User: The target is the S23 ribosomal protein from Bacteroidota.

Target sequence: MKRFEDLEVYQKAFEFSIKIYKITSSKIFDSNIKNQIQRAVLSIPLNIAEGFELQSNKQFVKFLYISKGSSGEVRSLLRICERLEYLESKNVQELIIESENISKQLSKFINYLKRSEIY

Starting binder: MKKSSPLAVFKYLIAFLKSGDIEIFLEAASHVVEELKNGSGTPFFKGKSSDLNAALTKALKKLKDNGITDKEEAVAIFEKAMEEFEKQ

Folding the sequences together gives this model.
């Protein structure tokens, strides 16, 4: 039986959330920006997990879209951190690529669920 | 039958604590408690958010009030809190 922890996109989102917390806790001086990016990144794995547990593909897709929106919010905040020189451009580029990959995996999973016989 | 959806938050936070350090865990756990308290989260949490928030707040307060900095001890506290919440 599958669990939300077995989903690759959940595992990627979980790892990404740890990375964001580690880098933003050590380098960012503005507490408002730090809190915004940290809350947004938590939303990615938590909404995947919550949507999975609803046992409805339509509801799961709704929550996966929320996770995808949060991934976009993290990307926007990373660009702001780069422009304000809170984070080095090299680190920002790596994290943006990871967030884009998570967003692509979410889109593929959404399309899979929408094409399911029980959608 | 067990209700696994509210447990997902505990499972996430325990895994976060095991993978990170206690200082970043405290930040993550505090953000989760704030989201549950404000009711701004997903519709799914509405039916369980007060009980879940109370359980997480109690466990978090236990770490802070006792000055717990040992990761294994913090994990044990949150695992016990999850077990107690699951039995409700």
């Amino acid at each position: 039986m599958k669990r939300f922890e077995d989903l690759e996109v959940y595992q990627k989102a979980f790892e990404f959330s740890i990375k964001i917390y580690k880098i933003t806790s050590s380098k960012i001086f503005d507490s408002n920006i730090k809190n915004q990016i940290q809350r947004a990144v938590l939303s990615i794995p938590l909404n995947i997990a919550e949507g999975f547990e609803l046992q409805s593909n339509k509801q799961f897709v709704k929550f996966l879209y929320i996770s995808k929106g949060s991934s976009g919010e993290v990307r926007s905040l990373l660009r702001i951190c780069e422009r304000l020189e809170y984070l080095e451009s090299k680190n920002v580029q790596e994290l943006i690529i990871e967030s884009e990959n998570i967003s692509k995996q979410l889109s593929k999973f959404i399309n899979y669920l929408k094409r399911s016989e029980i959608y | 039958m067990k209700k696994s959806s509210p447990l997902a938050v505990f499972k996430y936070l325990i895994a976060f604590l095991k993978s990170g350090d206690i200082e970043i865990f405290l930040e993550a756990a505090s953000h989760v408690v704030e989201e549950l308290k404000n009711g701004s989260g997903t519709p799914f949490f509405k039916g369980k958010s007060s009980d879940l928030n109370a359980a997480l707040t109690k466990a978090l307060k236990k770490l802070k009030d006792n000055g717990i900095t040992d990761k294994e001890e913090a994990v044990a506290i949150f695992e016990k809190a999850m077990e107690e919440f699951e039995k409700q």

Reply: Every structure and effect on binding discussed here comes from computation, not experiment.

User: Binder A28, in helix 2, rests against target Y21. Evaluate the effect of A28→F on affinity.

Reply: Predicted affinity decreases sharply. The ring reaches target Y21 and L42, but binder E27 and H31 stop packing on Y21, and binder S19 leaves target F14. The bulk probably displaces its neighbors.

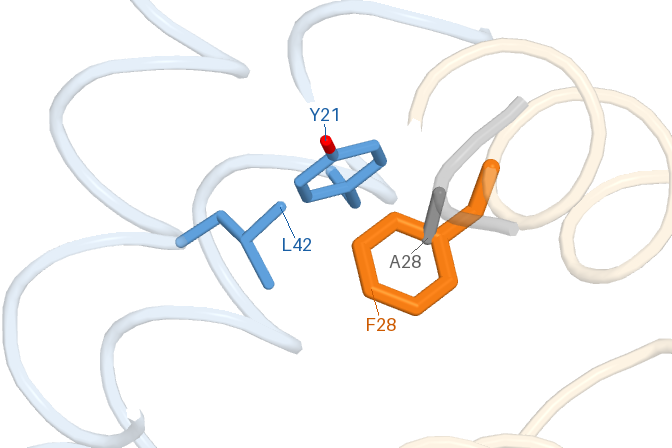
A28→F beside target Y21 and L42, with the old side chain gray, the new one orange and target residues blue. The close-ups each come from a single predicted structure, whose polar contacts are dashed; some don't hold up in repeat predictions, and the text doesn't count them.

User: In helix 1, binder A8 contacts target F4, and binder F16 contacts target I18 and Y21. The binder's loop residue F45 grazes target E50. What happens with A8→N/F16→L/F45→H?

Reply: Computed affinity falls steeply. N8 adds target A49, L16 trades target Y21 for F14, and H45 finds no lasting partner. Losing the aromatic contact with Y21 may matter, but no edit is isolated.

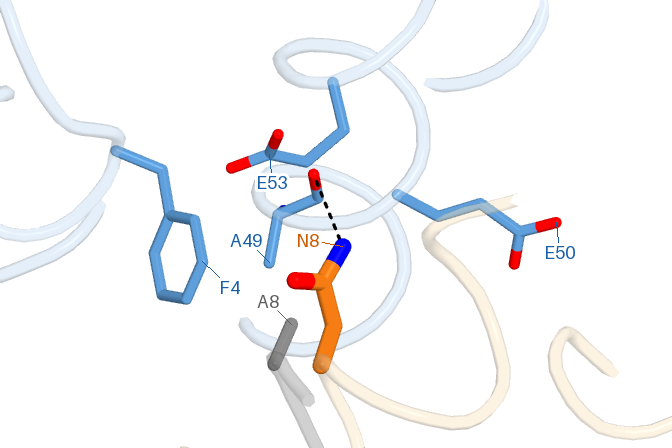
A8→N with target F4, A49, E50 and E53.

User: Binder S5 touches target E53. Binder E27 lies against target Y21, hydrogen-bonds to S25 and salt-bridges K34. How would S5→T/A8→G/E27→D change engagement?

Reply: Modelled engagement is essentially unchanged. All three new residues only skim the target, suggesting the original side chains contribute modestly.

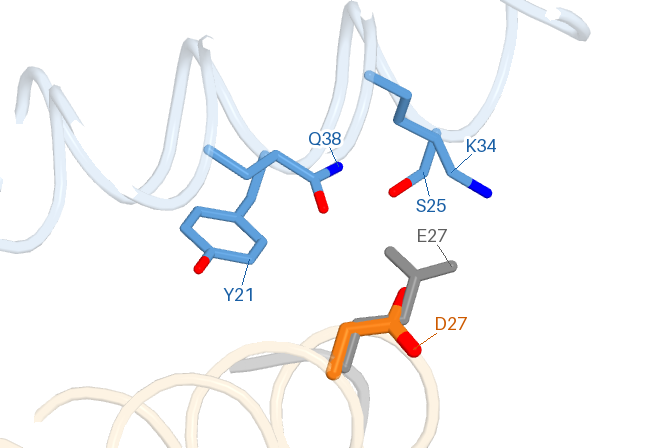
E27→D with target Y21, S25, K34 and Q38.

User: Binder V9 brushes target L46, and binder K11 leans on target F4. Binder H31 hydrogen-bonds to target Y21 and N35 amid Q38, R39 and L42. Does V9→I/K11→R/H31→N hold on more tightly?

Reply: Seemingly yes: predicted binding improves, making this the running best. I9 still only brushes target L46. R11 keeps target F4 and forms salt bridges with E5 and E53, despite the target's positive R3 nearby. The smaller N31 hydrogen-bonds to target Y21 and Q38. These polar pairings could explain the gain, though the credit cannot be divided.

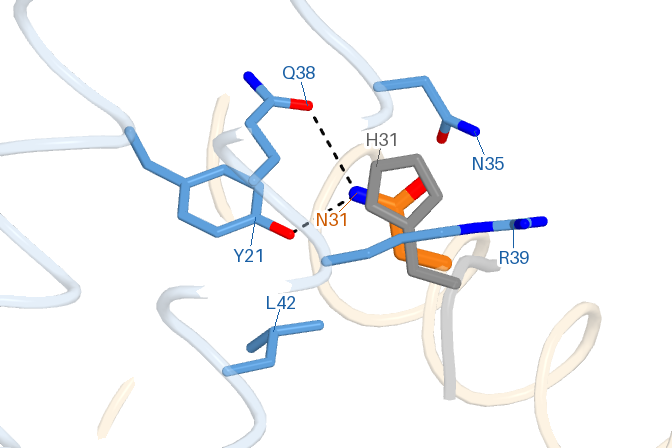
H31→N with target Y21, N35, Q38, R39 and L42.

User: Binder A15 sits on target F14, and the binder's loop residue F44 covers target L46, N47 and E50. Is A15→K/F16→Y/F44→V likely to hurt?

Reply: Yes, badly, in the prediction. K15 and V44 keep the same partners, while Y16 swaps target Y21 for F14. A charge against a hydrophobic ring, a shifted aromatic or a smaller loop side chain could each be responsible.

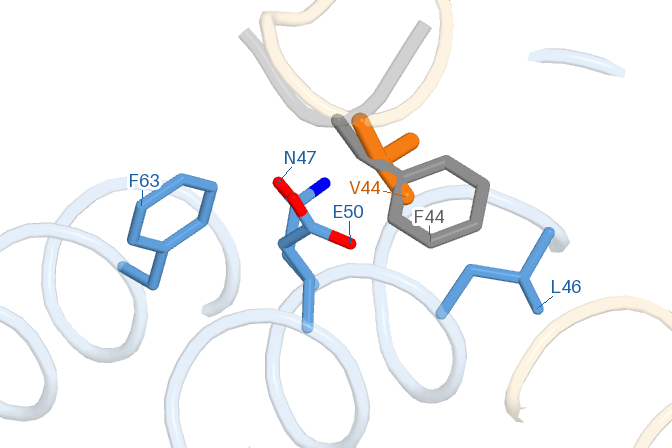
F44→V with target L46, N47, E50 and F63.

User: Binder E27 now also hydrogen-bonds to target Q38. Gain, loss or no change from E27→D alone?

Reply: No appreciable change is predicted. D27 retains target Y21 and the K34 salt bridge but drops the hydrogen bonds, and binder R11 loses target E53. Those links appear dispensable.

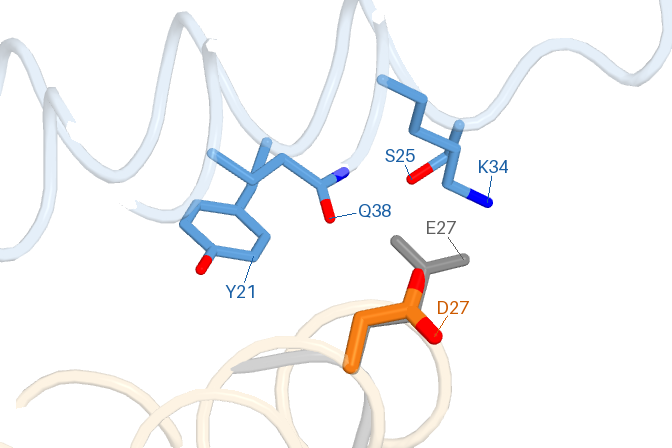
E27→D with target Y21, S25, K34 and Q38.

User: Binder M1 has no stable contact, binder A8 meets target F4, and binder E35 lies against target R39. Evaluate M1→F/A8→W/E35→Q.

Reply: Predicted affinity decreases greatly. F1 grazes target L54, Q35 hydrogen-bonds to target S43, and W8 spreads over target F4, L46, A49, E50 and E53. However, binder R11 loses target F4, and binder Y12 loses its hydrogen bond to target S17. Tryptophan may wedge helix 1 out of place, though the other edits could contribute.

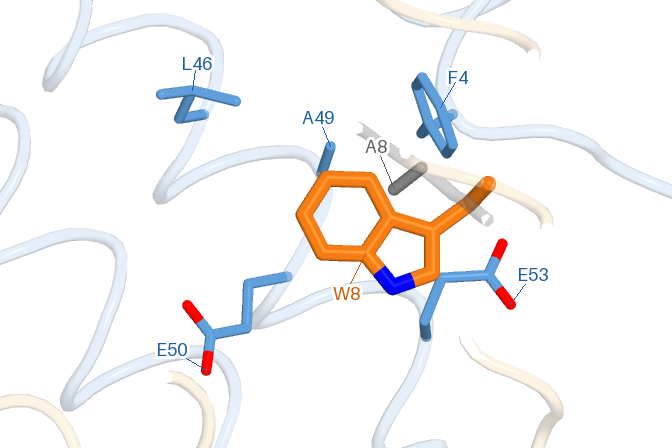
A8→W with target F4, L46, A49, E50 and E53.

User: Binder R11 pairs with target E5 and E53, while binder F16 and A28 both touch target Y21. What happens with R11→K/F16→L/A28→E?

Reply: Computed affinity falls drastically, and no reliable bound arrangement emerges, so new contacts are unknown. Forcing a carboxylate into the snug spot against target Y21 is one plausible cause.

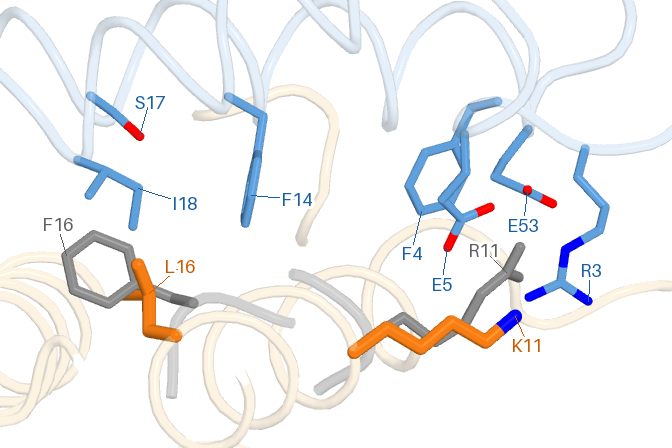
R11→K and F16→L, overlaid on the earlier design's pose, near target F4, E5, F14, I18 and E53.

User: The binder's loop residue P43 touches target I66. How would P43→R change engagement?

Reply: It strengthens modelled engagement and joins the running best. R43 lies along target R39 and A40, salt-bridges E73 and makes backbone hydrogen bonds to target S43 and N47. Binder F44 gains target L42 and S43. Arginine supplies a complementary charge and the backbone NH that proline lacks, which probably reseats the loop. That apparently outweighs lost links from binder S5, R11 and E35 to target E50, E53 and R39, respectively.

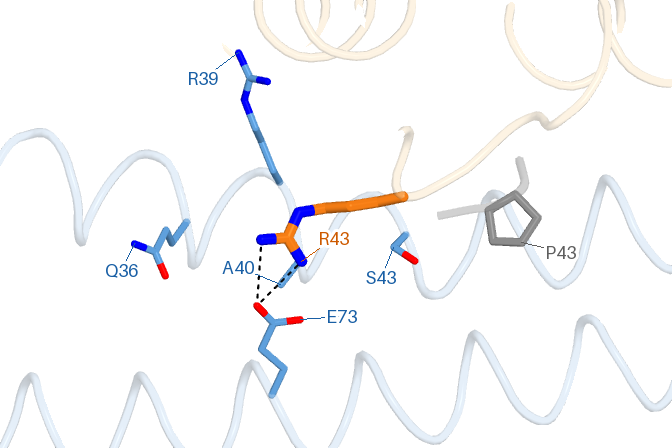
P43→R, with the old binder overlaid on the new pose, near target R39, A40, S43 and E73.

User: Binder I24, in helix 2, contacts target Y21 and K22. Does I24→V grip more tightly?

Reply: Seemingly not; its predicted grip stays similar. Valine gives up target K22 but keeps Y21, so a smaller branched hydrophobe appears sufficient.

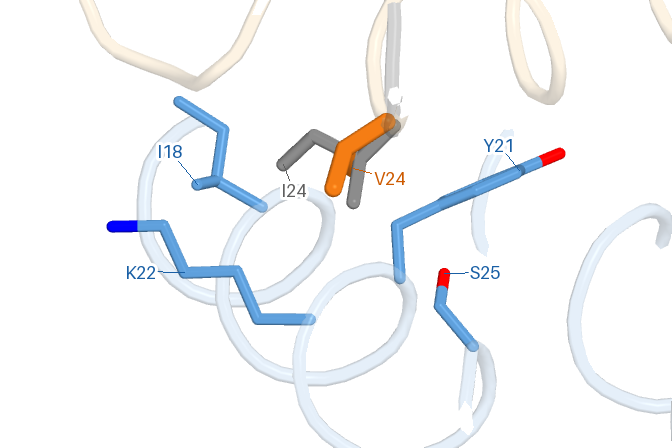
I24→V with target I18, Y21, K22 and S25.

User: Binder A28 still rests on target Y21. With R43 in place, is A28→F likely to hurt?

Reply: Yes, a large loss is predicted. F28 again reaches target L42, but binder I24 and E27 come off target Y21, and binder S19 off target F14. New contacts from binder I9 and E35 do not compensate. Crowding remains the likely explanation.

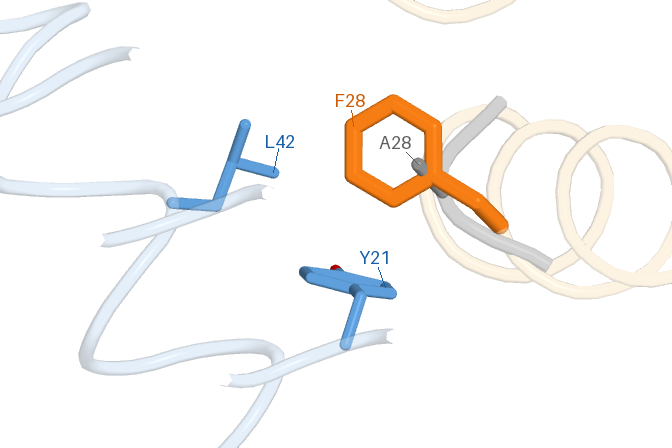
A28→F beside target Y21 and L42.

User: Binder E27 and A28 share target Y21, while the binder's loop residue G39 has no regular partner. Gain, loss or no change from E27→D/A28→L/G39→P?

Reply: A predicted loss. D27 keeps target Y21, S25 and K34, L28 extends to target L42, and P39 stays unengaged. Since D27 was tolerated alone, leucine's bulk or proline's rigidity is the likelier cause.

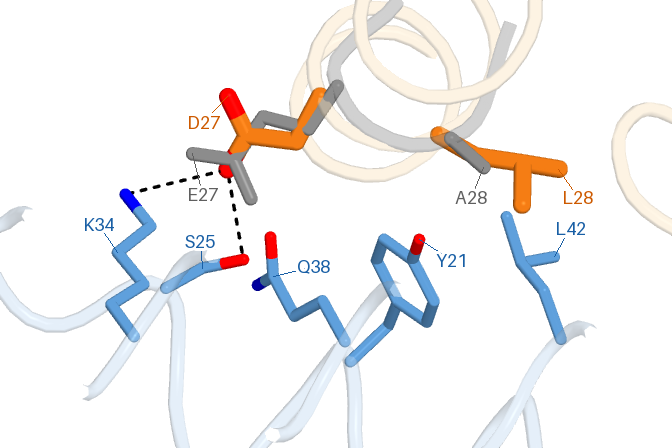
E27→D and A28→L with target Y21, S25, K34, Q38 and L42.

User: Binder S19 touches target F14, while binder I24 and E27 flank target Y21. Evaluate S19→K/I24→V/E27→D.

Reply: There is no discernible effect on computed affinity. K19 adds target I18 and a salt bridge to E15, V24 holds target Y21 and K22, and D27 loses target Q38. The new bridge may be too exposed to help, or may offset small losses.

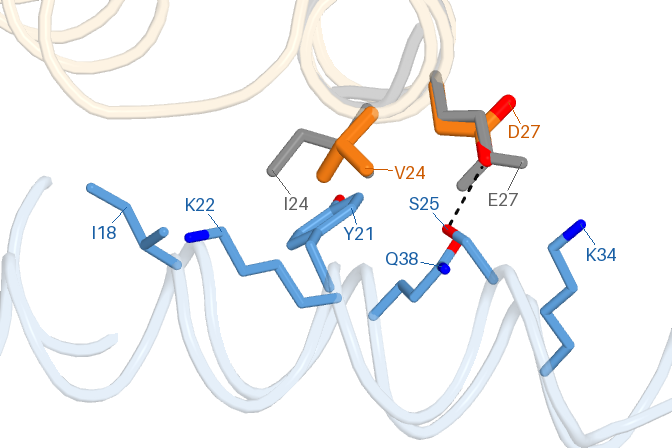
E27→D and I24→V with target I18, Y21, K22, S25, K34 and Q38.

User: Binder R11 pairs with target E5, binder A28 meets target Y21, and binder F44 covers target L42, S43 and L46. What happens with R11→E/A28→E/F44→R?

Reply: Predicted affinity plummets, leaving no trustworthy pose. E11 would face the acidic target E5, while E28 and R44 would put charges against largely nonpolar surfaces. Any of these could be responsible.

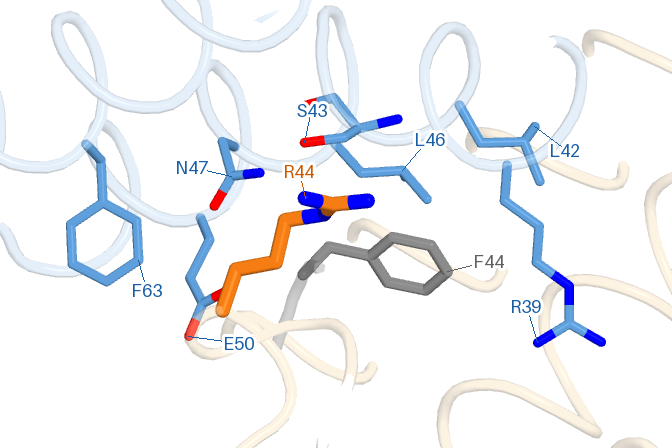
F44→R, overlaid on the earlier design's pose, near target L42, S43 and L46.

User: Binder S5 skims target E50 and E53, binder E27 salt-bridges target K34, and binder E34 brushes target R39. How would S5→N/E27→D/E34→I change engagement?

Reply: It weakens modelled engagement severely, and the binder has no dependable placement. D27's earlier tolerance points toward the other edits or the combination, but such light original contacts do not explain the drop.

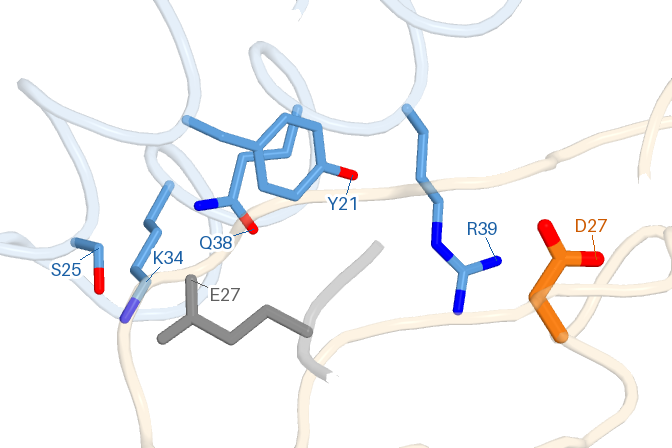
E27→D, overlaid on the earlier design's pose, near target Y21, S25, K34 and Q38.

User: Binder E27 reaches target Y21, S25, K34 and Q38. Does E27→D alone tighten the running best's grip?

Reply: Seemingly not; the predicted grip is about the same. D27 keeps target Y21 and S25 but loses K34 and Q38, so even the salt bridge appears optional.

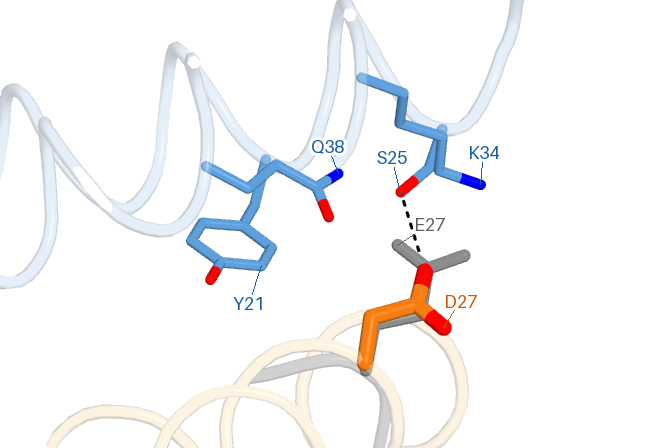
E27→D with target Y21, S25, K34 and Q38.

User: Which design comes out best, and what does this target want?

Reply: The best carries V9→I/K11→R/H31→N/P43→R and is predicted to bind far better than the start.

Final binder: MKKSSPLAIFRYLIAFLKSGDIEIFLEAASNVVEELKNGSGTRFFKGKSSDLNAALTKALKKLKDNGITDKEEAVAIFEKAMEEFEKQ

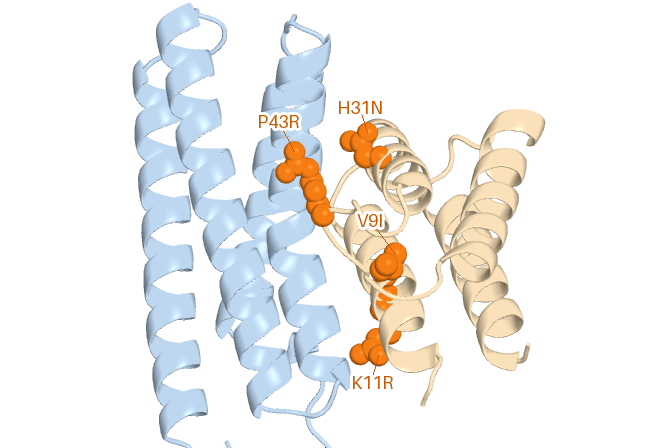
The whole final complex, target pale blue and binder pale orange, with side chains that differ from the start as orange spheres.

The predictions favor a closely fitted nonpolar core. In helix 1, binder Y12 covers target F14, L42, P45 and L46 and hydrogen-bonds to S17, although it was never varied. Binder A15 meets target F14, and binder F16 spans target I18 and Y21. Alanine is favored at binder 28, against target Y21, and a small residue at binder 8, by target F4.

In the loop, they favor arginine at binder 43, pairing with target E73 and hydrogen-bonding through its backbone, beside F44 on target L42 and L46. Binder R11, facing target E5, and N31, bonding to target Y21 and Q38, are supported only as a group with I9. Binder 24 accepts isoleucine or valine, and binder 27 either acid.

The clearest thing to avoid is bulk at binder 28. Enlarging A8, adding charge at 15 or 28, reversing it at 11, and replacing F16 or F44 also look unfavorable, though only in combined mutants. Extra contacts bring no predicted benefit when they displace the packing around target F14 and Y21.